# Swapping residues in a nanobody against an archaeal chagasin family inhibitor

The target is a chagasin family peptidase inhibitor I42 from Archaea.

Target sequence: MELTKGQTLNVTLEANPSTGYSWEVVELNNNILRQIGEPEYQQISNFTSEHPVVGAPVMQNFRFEIINTGQTTLKLVYRRPWEKDAAPSNNFSVDLVVR

Starting nanobody, numbered sequentially along the chain: QVQLQESGGGLVQPGGSLRLSCIASGRTLSVGQYGWFRQVPGKERTFVSGIWARAGYAYYVNSVKGRFTISRDRAKNTVYLQMNSLKPEDTAVYYCAAFAPATGDDYWGQGTQVTVSS

All structures and binding outcomes here are computed predictions, with no measurements behind them.

## Round 1

The binder's Q33 hydrogen-bonds to target S22 and the G20 backbone, while its D106 grazes target K84. Do Q33->H and D106->Y improve binding?

No, predicted binding is far worse, and no reliable pose emerges. Losing the glutamine's hydrogen bonds may contribute, though either swap could be responsible. The starting design remains the reference.

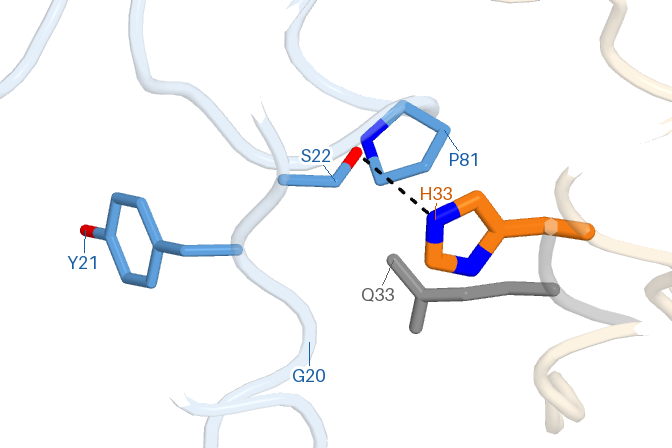
Q33->H beside target G20, S22 and P81, with the old side chain gray, the new one orange and target residues blue. Dashes in these pictures mark polar contacts in a single prediction; the description keeps to bonds found in a majority of the models.

## Round 2

In the binder's CDR3, P101 rests against target E24, P39 and F62 and pairs backbones with V25. Its neighbor A102 touches target P39 and hydrogen-bonds to Q35. Is this binder improved by P101->G and A102->G?

It appears not; modelled binding worsens sharply. The glycines reach only target E24, and contacts from both other loops disappear. Added flexibility probably unsettles CDR3.

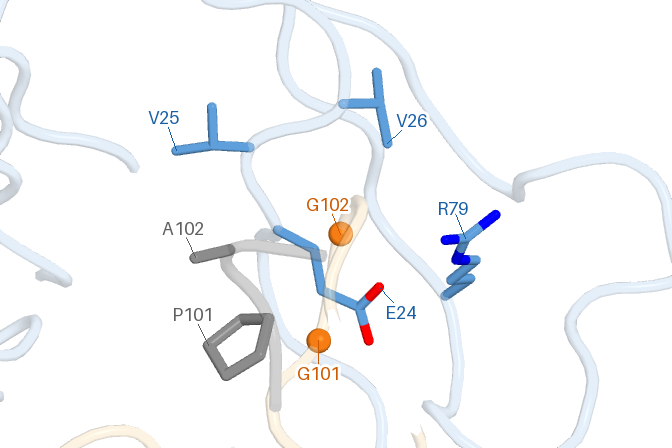
P101->G and A102->G near target E24 and V25, with the old binder overlaid on the new pose.

## Round 3

In CDR2, binder A55 brushes target V58, and binder Y59 lies against target S18, T19, G20 and W82. Would I regret ordering A55->E with Y59->R?

Probably; expected binding is much worse, with no dependable pose. Both swaps bring charge to uncharged patches, which may accommodate it poorly.

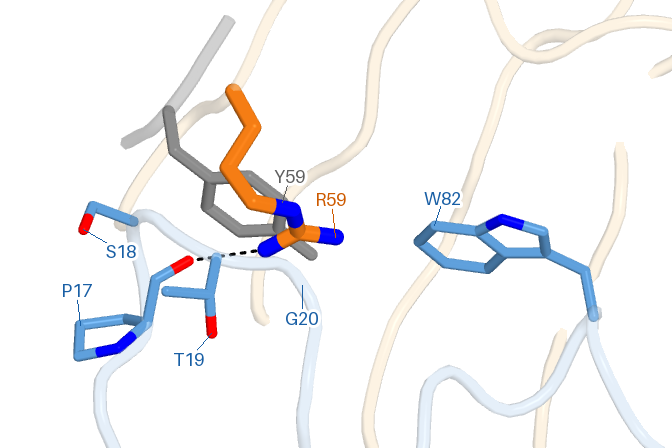
Y59->R beside target S18, T19, G20 and W82.

## Round 4

The binder's S30, in CDR1, skims target E38, while its Y59 covers the target's S18–G20 loop and W82. Do S30->G and Y59->R leave binding better or worse than the reference?

Far worse, by prediction, and again the pose is uncertain. The recurring arginine is the likely culprit, although it is never tested alone.

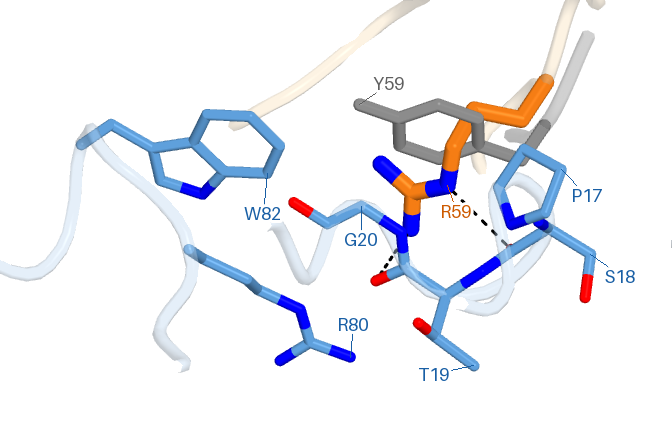
Y59->R with target S18, G20, R80 and W82.

## Round 5

The binder's Y57, in CDR2, nestles against target P17, S18, F47 and P52. Does Y57->W improve binding?

No, it makes computed binding much worse. The tryptophan keeps target P17 but trades the others for Q43 and V58, and binder W52 loses target Q60. The larger ring seems not to fit the tyrosine's place.

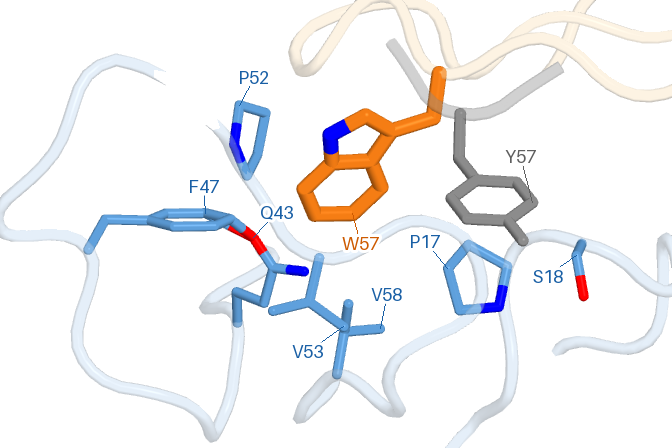
Y57->W among target P17, S18, Q43, F47, P52 and V58.

## Round 6

The binder's G32, in CDR1, hardly reaches target Y41, while its Y59 spans target S18–G20 and W82. Is this binder improved by G32->M and Y59->F?

It appears not; predicted binding falls steeply. The methionine gains target P39, Y41 and Q60, but the phenylalanine loses target T19, and binder P101 loses target F62. Either the missing hydroxyl or the added bulk could be responsible.

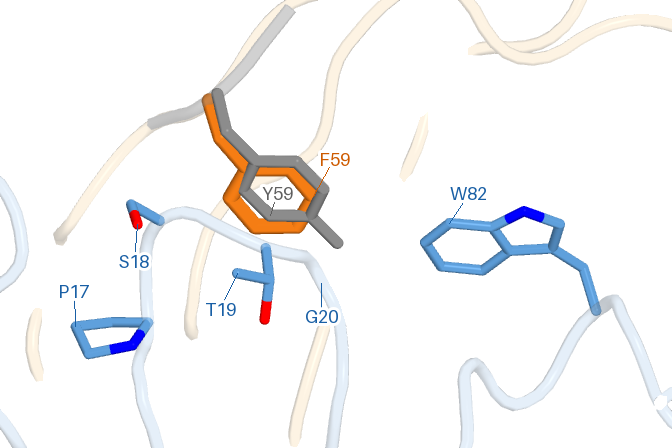
Y59->F near target S18, T19, G20 and W82.

## Round 7

Would I regret ordering Y59->H alone, changing the binder ring that meets target S18, T19, G20 and W82?

Probably; modelled binding gets far worse. The histidine loses target T19, and binder Q33 loses its hydrogen bond to target S22. Tyrosine's full reach may help seat the neighboring residues.

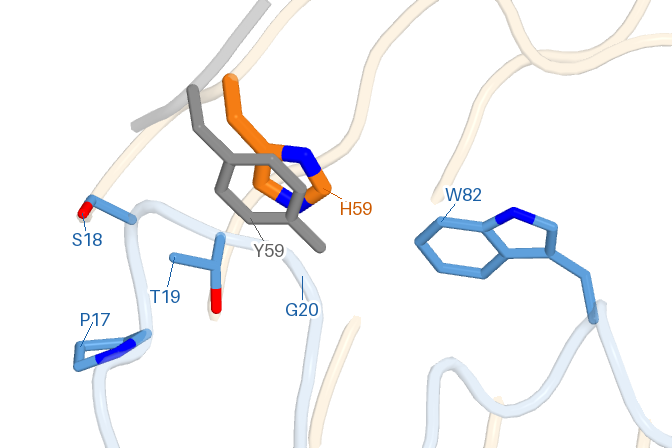
Y59->H alongside target S18, T19, G20 and W82.

## Round 8

The binder's A100, in CDR3, makes no lasting contact with the target. Does A100->Q leave binding better or worse than the reference?

Worse, in the prediction. The glutamine finds no steady partner either, so the contacts do not explain the loss.

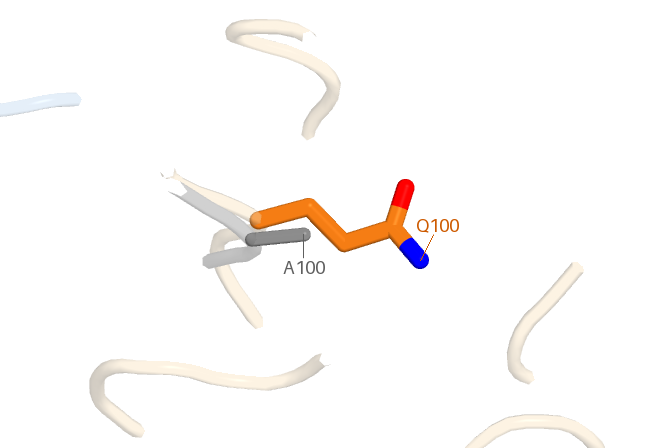
A100->Q, with no target residue close enough to draw.

## Round 9

The binder's G32 grazes target Y41, and its Y59 lies across target S18–G20 and W82. Do G32->Q and Y59->N improve binding?

No, expected binding is far worse, without a trustworthy pose. Asparagine probably cannot replace the ring's broad surface, though the glutamine may also hurt.

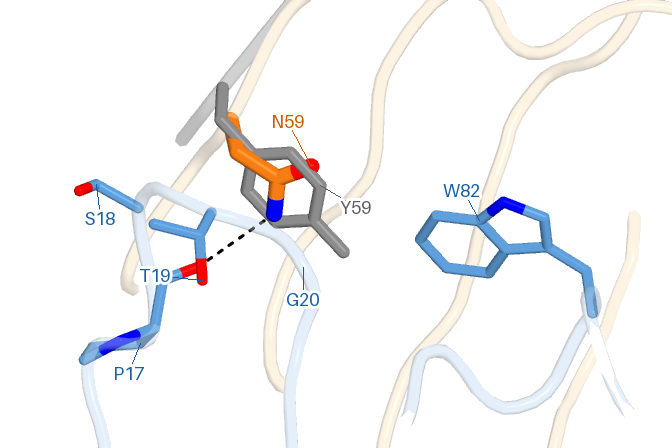
Y59->N beside target S18, T19, G20 and W82.

## Round 10

The binder's Q33, in CDR1, hydrogen-bonds to target G20 and S22. Is this binder improved by Q33->T?

It appears not; computed binding worsens greatly. The threonine touches target P81 and makes neither bond. Although polar, it is probably too short to stand in for glutamine.

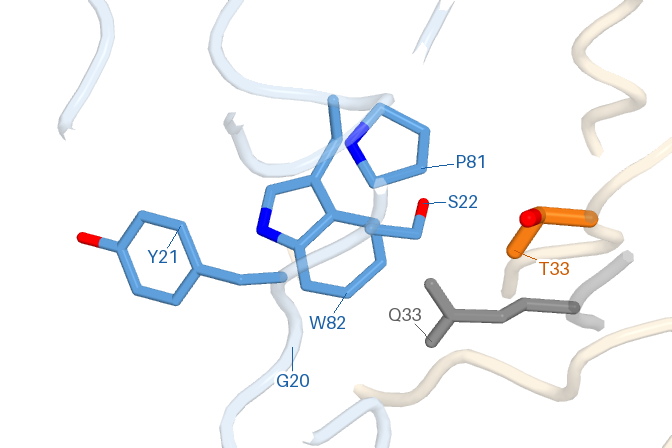
Q33->T near target G20, S22 and P81.

## Round 11

The binder's A55, in CDR2, only just reaches target V58. Is A55->L something I'd regret ordering?

No, it improves predicted binding. The leucine settles against target Y41 and V58. Covering this hydrophobic patch apparently outweighs losing the salt bridge from binder R27 to target E38. This design becomes the reference.

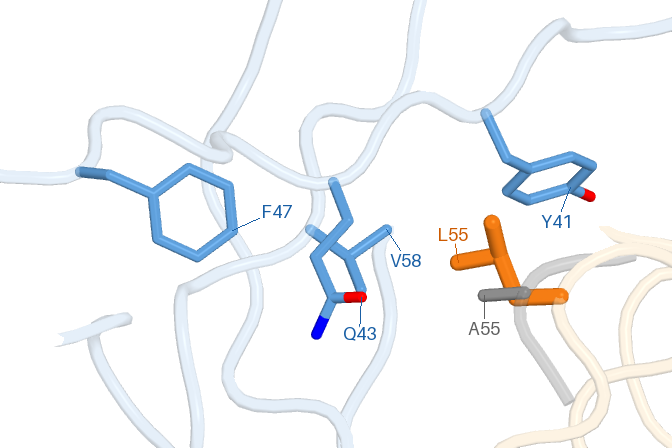
A55->L beside target Y41, Q43, F47 and V58.

## Round 12

The binder's L29, in CDR1, brushes target E38, and its F99, in CDR3, presses against target P81 and W82. Do L29->F and F99->M leave binding better or worse than the reference?

Much worse, as modelled. The new phenylalanine leans on target E38, the methionine trades target W82 for E24, and binder A102 loses its hydrogen bond. Losing aromatic packing may cost more than the salt bridges gained elsewhere repay, but neither swap is isolated.

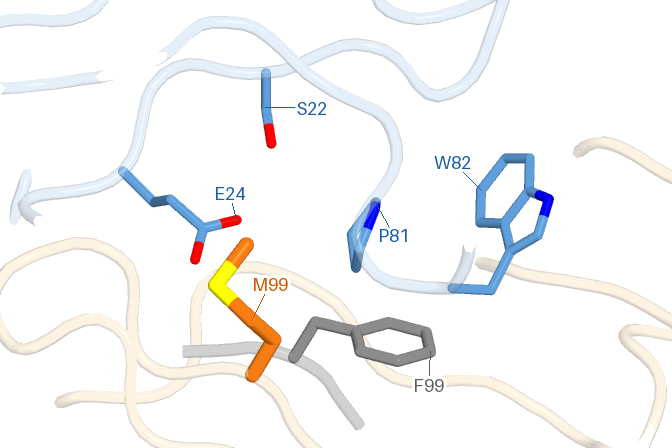
F99->M near target E24, P81 and W82.

## Round 13

The binder's L29 skims target E38, and its R54, in CDR2, rests on target Y41. Do L29->M and R54->Q improve binding?

Yes, predicted binding improves. The methionine still only grazes target E38, while the glutamine keeps target Y41 and hydrogen-bonds to the P39 backbone. Binder D106 also gains a salt bridge to target K84. These polar links may explain the gain, though credit belongs to the pair. Both swaps join A55->L in the reference.

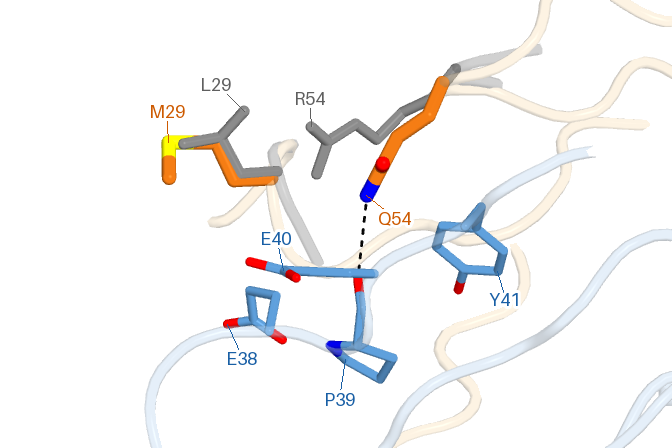
R54->Q and L29->M beside target E38, P39 and Y41.

## Round 14

The binder's Q54 engages target P39 and Y41, and its Y59 covers target S18–G20 and W82. Is this binder improved by Q54->L and Y59->S?

It appears not; expected binding is far worse, and no convincing pose forms. Leucine's side chain cannot hydrogen-bond and serine offers little packing surface, so both may contribute.

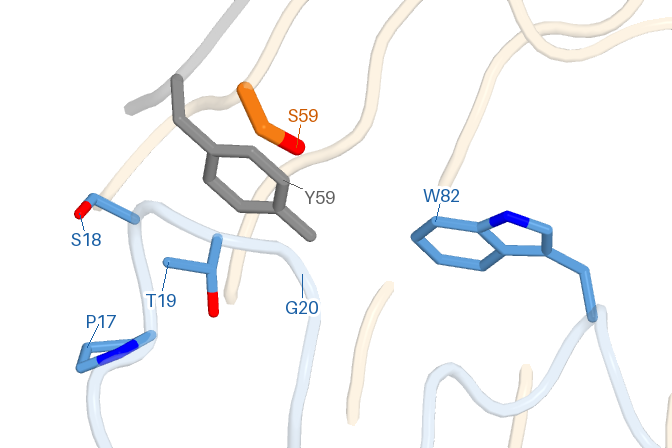
Y59->S with target S18, T19, G20 and W82.

## Round 15

The binder's Y59 and F99 both touch target W82, along with target S18–G20 and P81 respectively. Would I regret ordering Y59->D with F99->N?

Probably; computed binding gets much worse, with no reliable pose. Two small polar side chains presumably strip much of the aromatic cover from target W82.

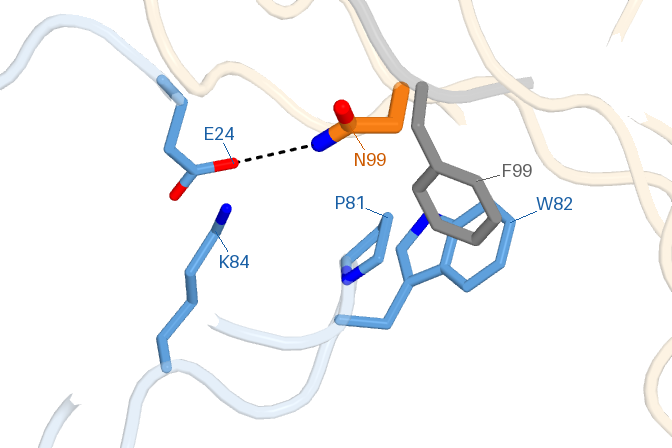
F99->N beside target E24, P81, W82 and K84.

## Round 16

The binder's Q54 hydrogen-bonds to target P39 and touches Y41, while its L55 covers target Y41 and V58. Do Q54->F and L55->V leave binding better or worse than the reference?

Neither; predicted binding looks about equal. Both residues keep target Y41, but their P39 and V58 contacts go, as does binder D106's salt bridge. Aromatic packing, or binder W52's added contact with target A15, may compensate. The reference stays.

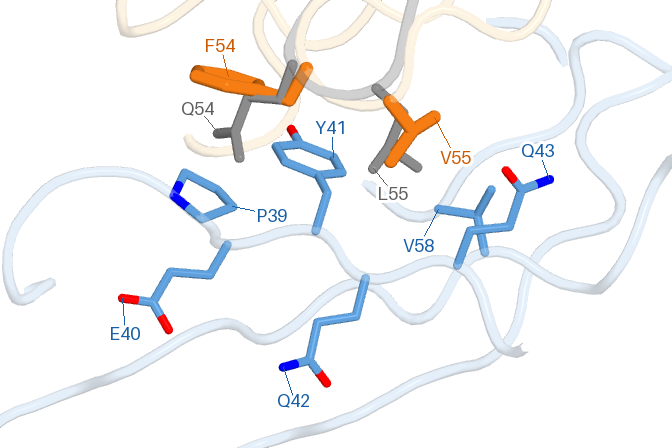
L55->V and Q54->F near target P39, Y41 and V58.

## Round 17

The binder's W52, in CDR2, hydrogen-bonds to the target's P17 backbone and sits among target P17, S22, Y41, V58 and Q60. Binder A102 meets target Q35 and P39. Do W52->F and A102->G improve binding?

No, modelled binding is far worse. The phenylalanine touches only target P17, G20 and Y41, and the glycine bonds to the target's V25 backbone instead. Losing tryptophan's breadth and ring NH is a plausible cause, though the glycine may share the blame.

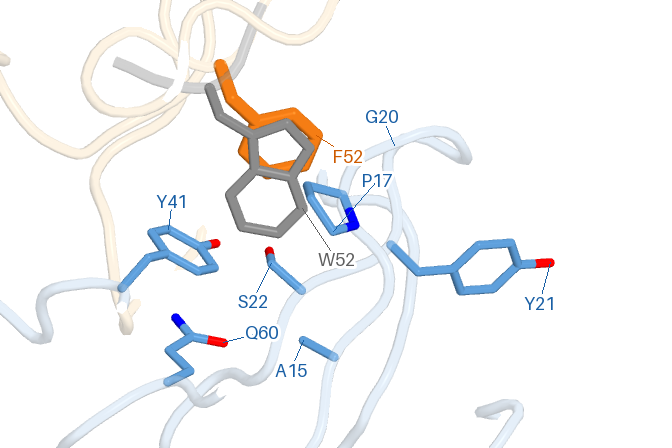
W52->F among target P17, G20, S22, Y41 and Q60.

## Which design comes out ahead?

The round 13 design, carrying L29->M, R54->Q and A55->L, is predicted to bind far better than the start, with a confidently modelled interface.

Final sequence: QVQLQESGGGLVQPGGSLRLSCIASGRTMSVGQYGWFRQVPGKERTFVSGIWAQLGYAYYVNSVKGRFTISRDRAKNTVYLQMNSLKPEDTAVYYCAAFAPATGDDYWGQGTQVTVSS

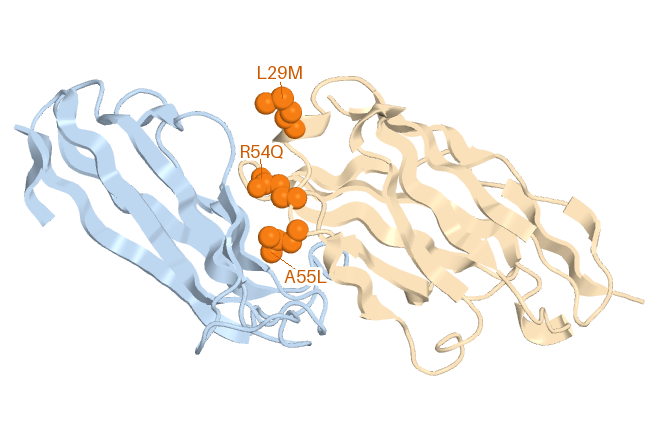
The final complex, with the target pale blue, the binder pale orange and the changed side chains as orange spheres.

## What does this target want from a binder?

The predictions favor aromatic side chains around the target's P17–G20 loop and W82, supplied by binder W52, Y57, Y59 and F99 together with framework F37 and F47. Single swaps support keeping tyrosine at binder positions 57 and 59 and a long hydrogen-bonding glutamine at 33. The evidence for binder W52, F99, P101 and A102 comes from paired swaps.

The room for predicted gains lies around target Y41 and V58. Leucine suits binder position 55 better than alanine, and glutamine at 54, tested with methionine at 29, reaches the target's backbone. Phenylalanine at 54 with valine at 55 does about as well.

The predictions argue against shrinking the binder's aromatic residues or replacing them with charged ones, enlarging its Y57 or A100, and loosening CDR3 with glycines.